# Design review: a nanobody against a Planctomycetaceae ThiS family protein

Target, a ThiS family protein from Planctomycetaceae: MKIKVEYTAQVKKAAGTGAEEYDVSPGSTLQDLVKQVAESHSTALKPLLFPDSEALHPSILLFVSNEQVLWEEPLTLEPHQVVTILSPISGG

Starting nanobody, numbered sequentially along its chain: QVQLQESGGGSVQAGGSLKLSCAASGRTSDIFMMGWFRQAPGQDREFVATISKSGRPYYADSVKGRFTISRDNAKNTGYLQMNSLKPEDTAVYYCAAVVIVDDSPGSLEPYWGQGTQVTVSS

Computed backbone of the complex, before any changes:
């Protein structure tokens, strides 16, 4: 299934684009997708999202179709959902 | 575009309460979400609470049940009621607003206040 990922602010700069589409297996979670995003951008975005390799940085906000989703609460993705990754870290 | 001004910080003893306010000005009709983050000394800034335009709140586990976020859309002001405060709640608290900039992808932008100090003594 195809999931659109949108990037904002510092995350957009690190990703090099405002949005991408990812093809994920049915039953994939938001958490699986965010890890896949980090691996696809391992130079700039991965360190921003997972600075210690194990946990999402606590300042990162995740949204699915304009509803916030907490990193700690697994969420199974559905076709054509839009995931937004927002980082407020960069010096505001 | 959007300016945020926090108020209500200060010092209290453990078990006490404080209410933070965040007044938004500028292009406030585009505010999608308001929220609060905090940063303790030597720590990274962390999520505390957010509230959507429709009024649905979200909380970090560490504050759930003790903090209440609300917003007054007519005044473009967000509030954080902090009850049962603990020394570990000591931090600079930052108001945040997420704004829809345009219809293009990646068009959500965060804005930050200057921060207000909250100190909880044991």
């Amino acid at each position: 299934m195809k999931i659109k990922v949108e990037y904002t602010a510092q995350v957009k700069k690190a990703a090099g684009t405002g949005a991408e589409e990812y093809d994920v297996s049915p039953g994939s979670t938001l958490q699986d997708l965010v890890k896949q995003v980090a691996e696809s951008h391992s130079t700039a975005l991965k360190p921003l999202l997972f600075p210690d390799s194990e946990a999402l940085h606590p300042s990162i906000l995740l949204f699915v179709s304009n509803e916030q989703v907490l990193w700690e609460e697994p969420l199974t993705l559905e076709p054509h959902q839009v995931v937004t990754i927002l980082s407020p870290i960069s010096g505001g | 575009q959007v300016q945020l001004q926090e108020s209500g910080g200060g010092s209290v003893q453990a078990g006490g309460s404080l209410k933070l306010s965040c007044a938004a000005s500028g292009r406030t009709s585009d505010i999608f979400m308001m929220g609060w983050f905090r940063q303790a000394p030597g720590q990274d800034r962390e999520f505390v609470a957010t509230i959507s335009k429709s009024g649905r709140p979200y909380y970090a586990d560490s504050v759930k049940g003790r903090f209440t976020i609300s917003r007054d859309n007519a005044k473009n002001t967000g509030y954080l009621q902090m009850n049962s405060l603990k020394p570990e709640d000591t931090a600079v608290y930052y108001c945040a607003a997420v704004v829809i900039v345009d219809d293009s992808p990646g068009s959500l932008e965060p804005y930050w206040g200057q921060g207000t100090q909250v100190t909880v003594s044991s």

All outcomes here are computed from predicted structures, and nothing is measured.

## CDR2 and the hydrophobic center

Variant 1 makes the substitution Y58R in CDR2, where Tyr58 hydrogen-bonds to target Glu67 and rests against Gln68. It ranks about level with the starting design, which remains the current lead. Arg58 bonds to the backbone of target Gln68, lies along Gln68 and Leu70, and forms a salt bridge with Glu73. One set of polar contacts seems to be traded for another of similar worth.

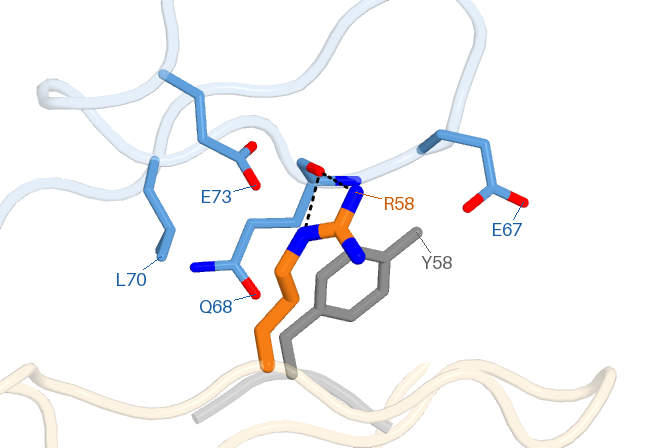
Y58R, with the old side chain in gray, the new one in orange, and target Glu67, Gln68, Leu70 and Glu73 in blue. Dashes in these pictures mark polar contacts in a single prediction; the discussion ignores those that don't recur across predictions.

Variant 2 combines S52N and Y58W in CDR2 with V98I and P105L in CDR3. Ser52 has no consistent partner, Tyr58 meets target Glu67 and Gln68, Val98 meets target Leu86, and Pro105 lies on target Lys4 and Ala19. The variant ranks far better and becomes the current lead. Trp58 covers target Glu67, Gln68 and Leu70 and bonds to the Gln68 backbone, while the other new side chains only graze the target. Binder Leu108 gains target Phe63 and Leu86, and binder Pro110 exchanges target Ala9 for Pro88. The broad indole and a resettled CDR3 may both help, but no substitution can be credited alone.

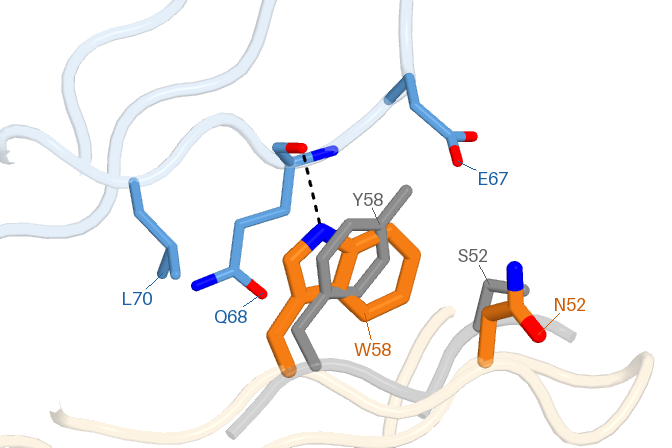
Y58W and S52N beside target Glu67, Gln68 and Leu70.

Variant 3 carries M33L in CDR1 with L108S and P110V in CDR3. Met33 contacts target Phe63, Leu108 contacts target Phe63 and Leu86, and Pro110 sits on target Pro88. It ranks better, and all three substitutions carry forward. Leu33 and Val110 keep the same partners, whereas Ser108 only brushes target Thr8 and Leu86. Elsewhere, binder Arg45 reaches target Ile89, binder Asp61 reaches target Glu72, and the backbone of binder Asp103 bonds to target Asn66. A smaller residue at 108 may let the surrounding interface settle more closely.

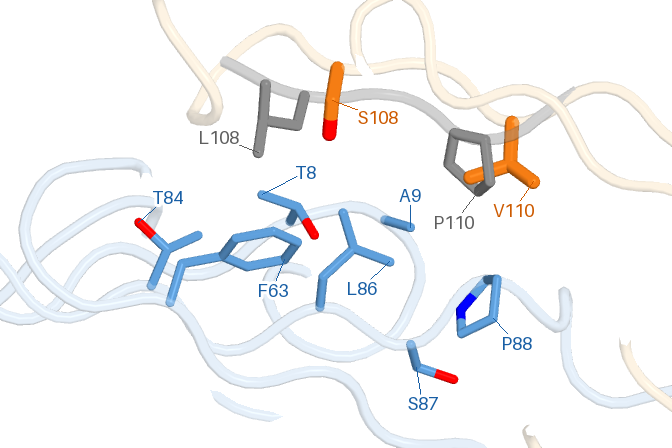
L108S and P110V among target residues including Thr8, Phe63, Leu86 and Pro88.

Variant 4 introduces R56G in CDR2 with I98L and L105E in CDR3. In the current lead, Arg56 forms a salt bridge with target Glu67, Ile98 touches target Leu86, and Leu105 now lies against target Phe63, Asn66 and Thr84. The result ranks far worse. No reliable binding arrangement is predicted, so new contacts cannot be assigned. Removing a salt bridge and placing a carboxylate beside an aromatic ring are both plausible costs.

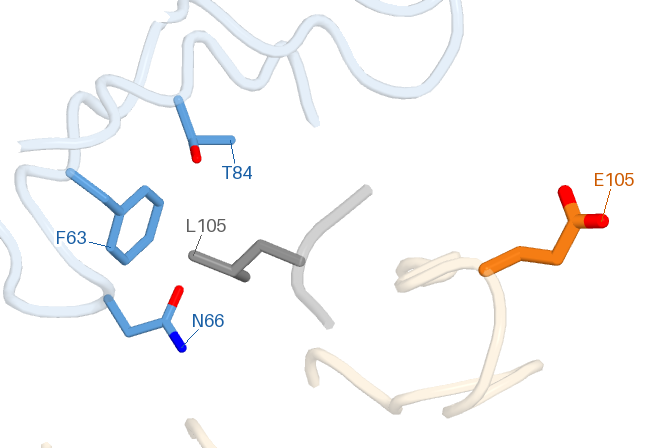
L105E laid onto the earlier design's pose, with target Phe63, Asn66 and Thr84.

Variant 5 changes all three CDRs through L33D, W58F, I98V and S108R. Leu33 rests on target Phe63, Trp58 on target Glu67, Gln68 and Leu70, and Ile98 on target Leu86, while Ser108 skims target Thr8 and Leu86. It ranks far worse than the current lead, and its position on the target is uncertain. Charges at 33 and 108 would be costly to bury against this largely hydrophobic surface, though the smaller side chains at 58 and 98 could also contribute.

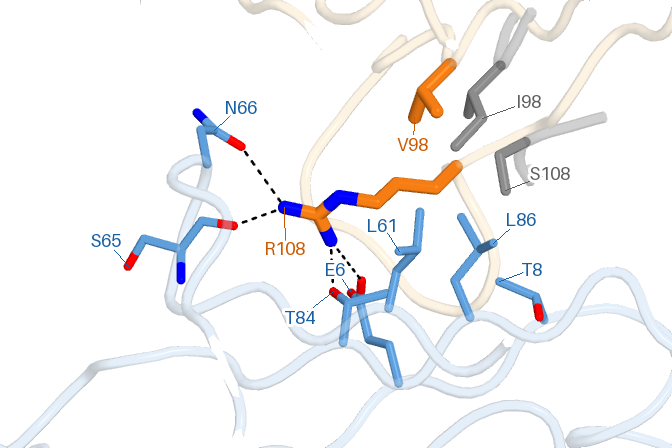
S108R and I98V with target residues including Glu6, Thr8, Leu61 and Leu86.

Variant 6 joins L33A to two reversions, W58Y and S108L. These alter Leu33 on target Phe63, Trp58 on the target loop around Gln68, and Ser108 at the edge of target Thr8 and Leu86. The ranking is far worse. Ala33 has no stable contact, Tyr58 keeps target Gln68 and Leu70 but not Glu67, and Leu108 meets target Thr84. The nanobody also shifts, and its framework Asp44 loses a hydrogen bond to target His57. Changed packing at the center may therefore disturb distant contacts.

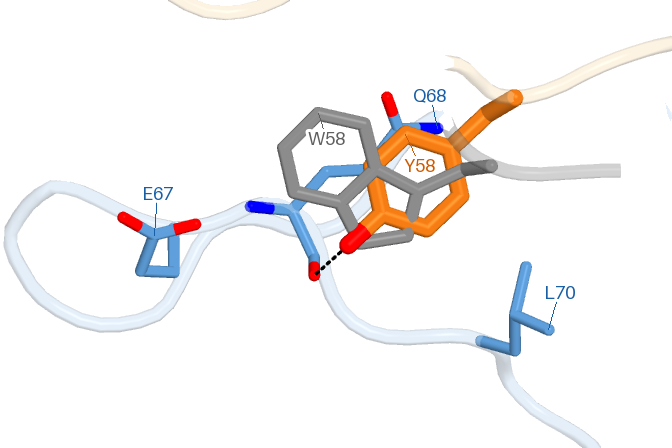
W58Y against target Glu67, Gln68 and Leu70.

## The flanks of CDR2 and the middle of CDR3

Variant 7 makes Y59L in CDR2, where Tyr59 has only a glancing contact with target Leu70. The ranking is essentially unchanged, so the current lead stands. Leu59 touches the same residue just as lightly, suggesting that the aromatic ring adds little to the interface.

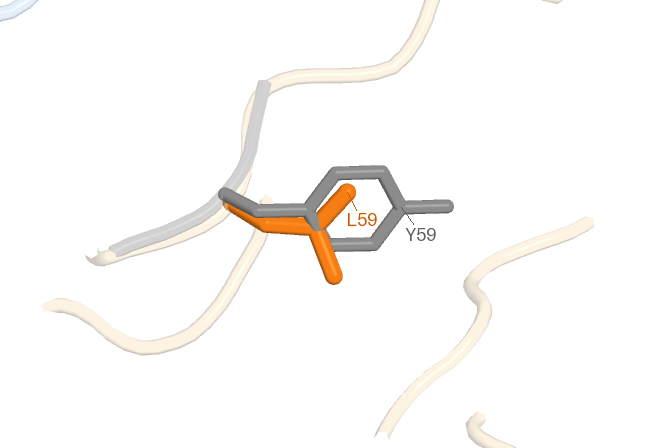
Y59L, with no target residue near enough to be drawn.

Variant 8 brings together L33I in CDR1 and L105Y, G106R and V110S in CDR3. Leu33 contacts target Phe63, Leu105 contacts target Phe63, Asn66 and Thr84, Gly106 grazes target Glu6, Thr8 and Lys12, and Val110 sits on target Pro88. This combination ranks far worse. Ile33, Tyr105 and Ser110 retain their partners, while Arg106 lies on target Glu6 but approaches the positive Lys4. Binder Asp103 loses its backbone bond to target Asn66, and binder Asp61 leaves target Glu72. Charge repulsion and crowding in CDR3 are possible causes that this variant cannot separate.

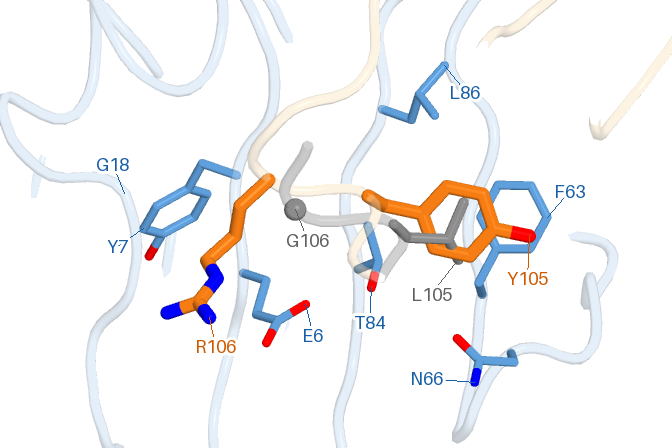
L105Y and G106R with target residues including Glu6, Phe63, Asn66 and Thr84.

Variant 9 carries only T50D, at a CDR2 position where threonine hydrogen-bonds to target Gln68. It ranks far worse, and the prediction no longer places the nanobody with confidence. Aspartate lacks threonine's hydroxyl donor and methyl group, and its charge is probably hard to accommodate near target Leu61, where it would have to shed water.

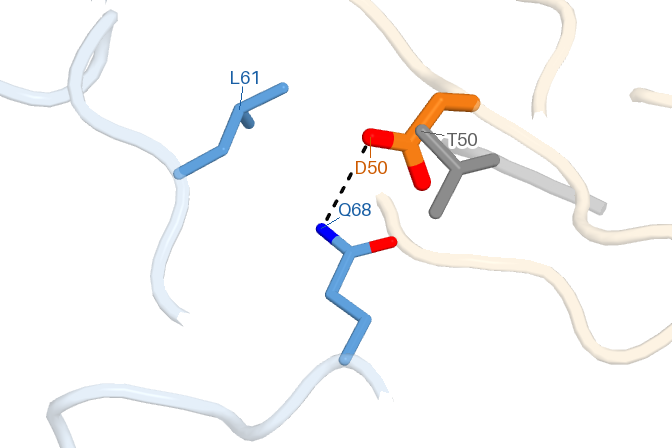
T50D next to target Leu61 and Gln68.

Variant 10 lengthens a CDR3 side chain with D103E. Asp103 bonds to target Asn66 through its backbone. The variant ranks about the same as the current lead and is not kept. Glu103 makes only faint contact with target Asn66, so that hydrogen bond appears dispensable by itself.

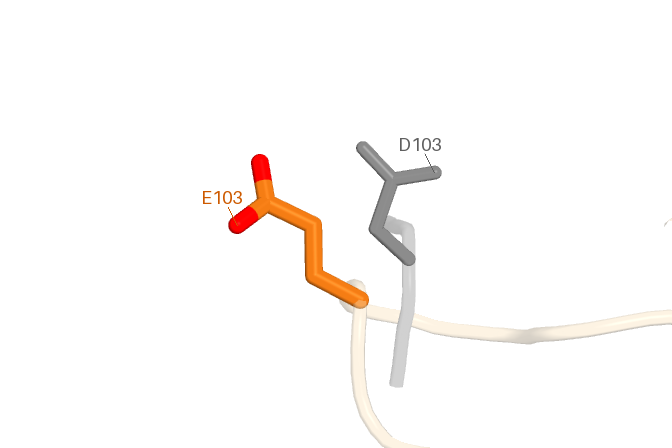
D103E, with no target residue within drawing distance.

Variant 11 makes Y59V, replacing the CDR2 tyrosine that brushes target Leu70. It ranks neither better nor worse, and Tyr59 stays. Val59 keeps the same marginal contact. With leucine and valine both tolerated, this position looks peripheral despite its place next to binder Trp58.

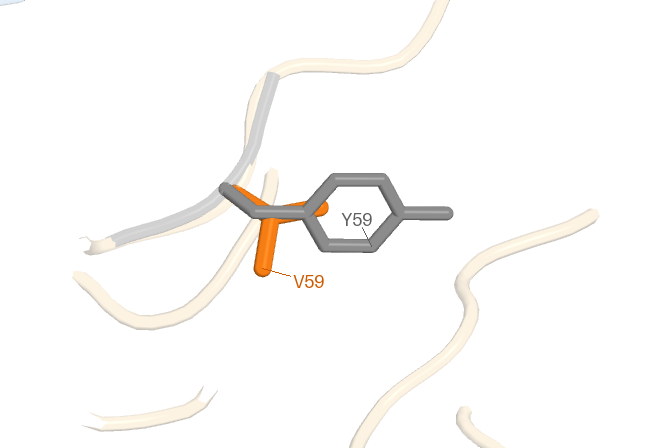
Y59V, with no target residue close enough to appear.

## CDR3 along the target's strands

Variant 12 tests L105F, where Leu105 fits against target Phe63, Asn66 and Thr84. It ranks worse. Phe105 reaches the same residues, but the backbone bond from binder Asp103 to target Asn66 disappears. Since D103E gives up that bond without penalty, the contacts alone do not explain the drop. A rigid aromatic ring may simply fit this spot less well than leucine.

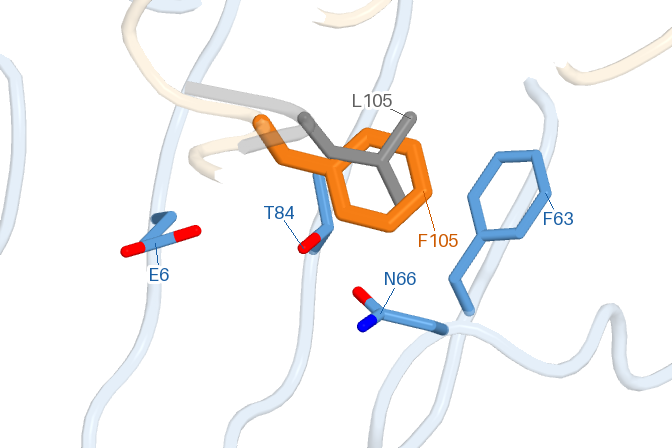
L105F with target Glu6, Phe63, Asn66 and Thr84.

Variant 13 adds a methyl group through G106A, where Gly106 lightly touches target Glu6, Thr8 and Lys12. The variant ranks better and takes over as the current lead. Ala106 settles against target Glu6 on a strand. The gain probably reflects this added packing, the reduced flexibility of an alanine backbone, or both. Unlike the arginine in variant 8, alanine makes the contact without bringing a positive charge toward target Lys4.

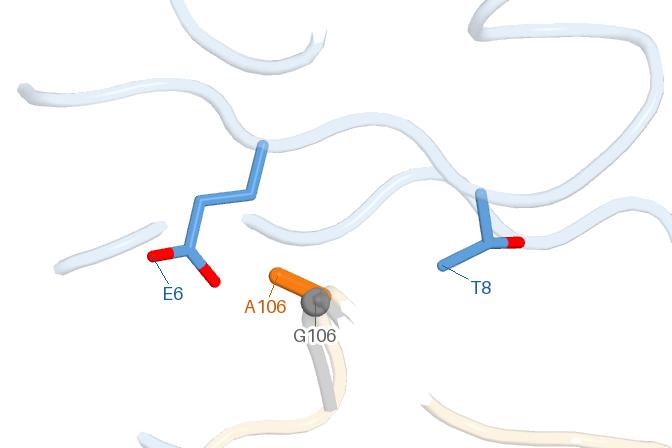
G106A beside target Glu6 and Thr8.

Variant 14 makes S108F, replacing a serine that only skims target Thr8 and Leu86. It ranks worse than the current lead. Phe108 presses against target Thr8, Ala9 and Leu86, but binder Ile98 loses its own contact with Leu86. The ring appears to gain its packing at a neighbor's expense, showing that more contact at one position need not improve the whole interface.

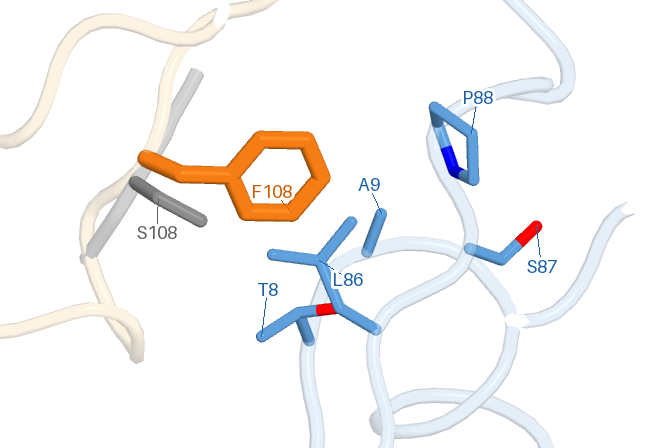
S108F with target Thr8, Ala9, Leu86, Ser87 and Pro88.

## Aromatic contacts and the CDR serines

Variant 15 spans the CDRs with F32Y, R56Y, L105S and V110F. Phe32 lies on target Phe63 and Asn66, Arg56 pairs with target Glu67, Leu105 contacts target Phe63, Asn66 and Thr84, and Val110 meets target Pro88. It ranks far worse, with no trustworthy model of the complex. Losing the salt bridge and making the surface that faces target Phe63 more polar could each be responsible, as could the extra bulk at binder position 110.

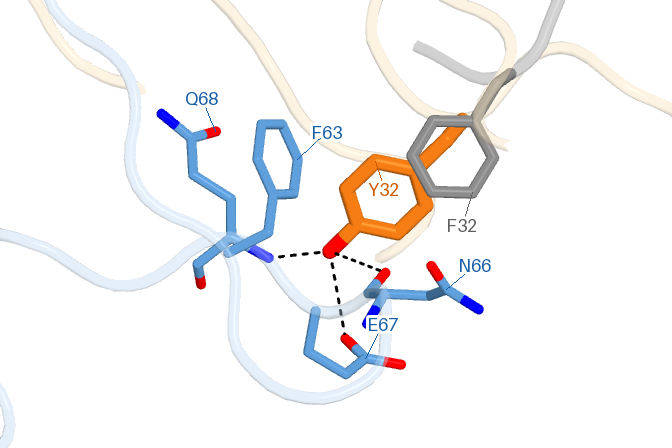
F32Y near target Phe63, Asn66, Glu67 and Gln68.

Variant 16 restores a starting CDR3 residue with S108L, where Ser108 makes light contact with target Thr8 and Leu86. The ranking is worse. Leu108 only grazes target Thr84 and Leu86, and these contacts give no clear cause. Together with S108F, the result suggests that this position favors a small or polar residue, and that L108S contributes to the gain in variant 3.

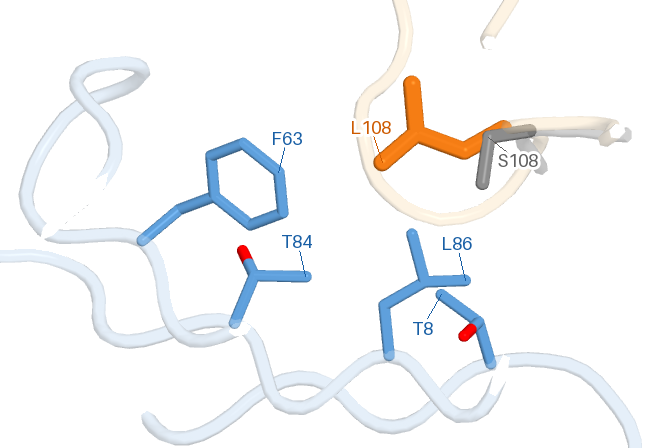
S108L with target Thr8, Phe63, Thr84 and Leu86.

Variant 17 makes S104T in CDR3, where Ser104 just reaches target Glu6. It ranks on a par with the current lead, which is retained. Thr104 has no persistent target contact, so the serine's slight touch probably matters little.

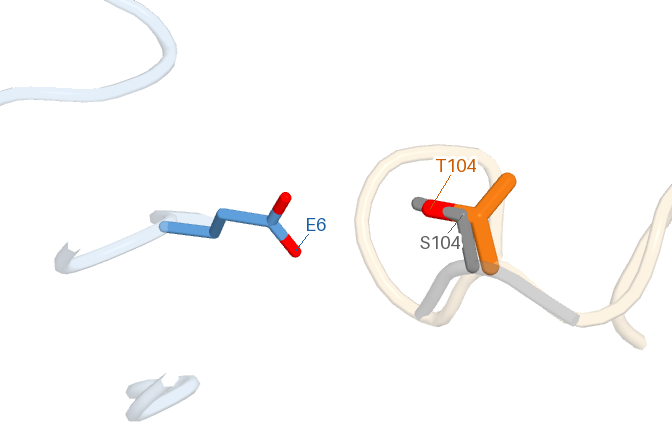
S104T near target Glu6.

Variant 18 combines F32A in CDR1 with T50E, R56H and W58S in CDR2. Phe32 rests on target Phe63 and Asn66, Thr50 bonds to target Gln68, Arg56 pairs with target Glu67, and Trp58 covers target Glu67, Gln68 and Leu70. The variant ranks far worse, and its binding mode is left unresolved. Removing the aromatic rings and the arginine likely strips away much of the grip on this loop. The acid at 50 also echoes T50D, although its share cannot be isolated here.

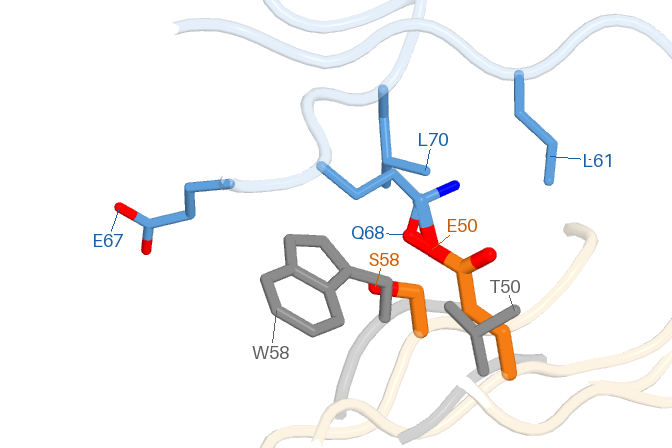
W58S and T50E with target Leu61, Glu67, Gln68 and Leu70.

Variant 19 replaces serines with S29D in CDR1 and S104T, S107D and S108L in CDR3. Ser29 and Ser107 have no regular partners, Ser104 brushes target Glu6, and Ser108 brushes target Thr8 and Leu86. It ranks worse and is set aside. Asp29, Thr104 and Asp107 make no lasting contact, while Leu108 lies against target Thr8 and Leu86. S108L is the likeliest cause, since it ranks worse alone and S104T alone is neutral, but the aspartates are not tested separately.

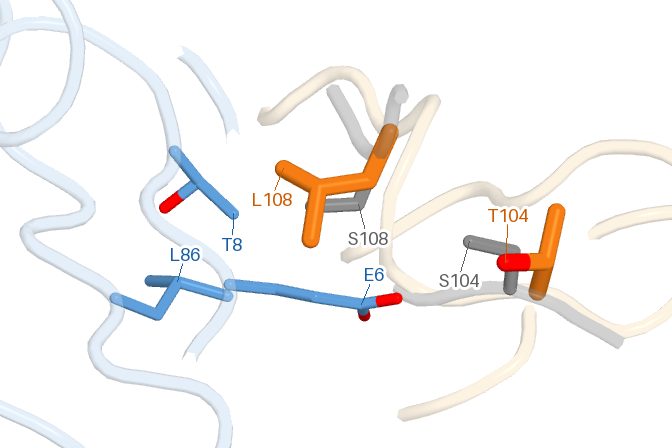
S108L and S104T with target Glu6, Thr8 and Leu86.

## The whole interface

The best design overall is variant 13, which carries M33L, S52N, Y58W, V98I, P105L, G106A, L108S and P110V. It ranks far better than the starting nanobody, and its interface is predicted with confidence.

Final sequence: QVQLQESGGGSVQAGGSLKLSCAASGRTSDIFLMGWFRQAPGQDREFVATINKSGRPWYADSVKGRFTISRDNAKNTGYLQMNSLKPEDTAVYYCAAIVIVDDSLASSEVYWGQGTQVTVSS

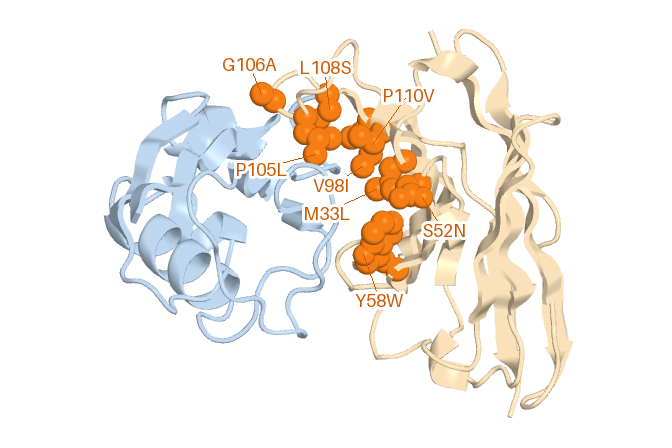
The final complex, with the target in pale blue, the binder in pale orange, and side chains that differ from the start as orange spheres.

The predictions favor a binder that covers the target's exposed strands with closely fitting hydrophobic side chains. Binder Phe32, Leu33 and Leu105 gather around target Phe63, binder Ile98 meets target Leu86, and binder Val110 meets the nearby target Pro88. The framework extends this surface, with Phe37 and Phe47 on target Leu61 and Trp112 on target Pro88 and Ile89. It also hydrogen-bonds to target His57 and to the backbones of Pro58 and Pro88, though no variant tests these framework positions.

Along the target loop from Glu67 to Leu70, the favored design offers a neutral hydrogen-bonding residue at 50, a positive charge at 56 and a broad aromatic at 58. The evidence for Thr50 includes a single substitution, while Arg56 and Trp58 are supported only by combined changes. In CDR3, single substitutions favor leucine over phenylalanine at 105, alanine over glycine at 106, and serine over leucine or phenylalanine at 108. Binder positions 59, 103 and 104 tolerate the changes tried.

The predictions disfavor an acid at 50, a bulky hydrophobic residue at 108 and an aromatic ring at 105. With less certainty, they also argue against charged or very small residues facing target Phe63, and against a positive charge at binder position 106 near target Lys4.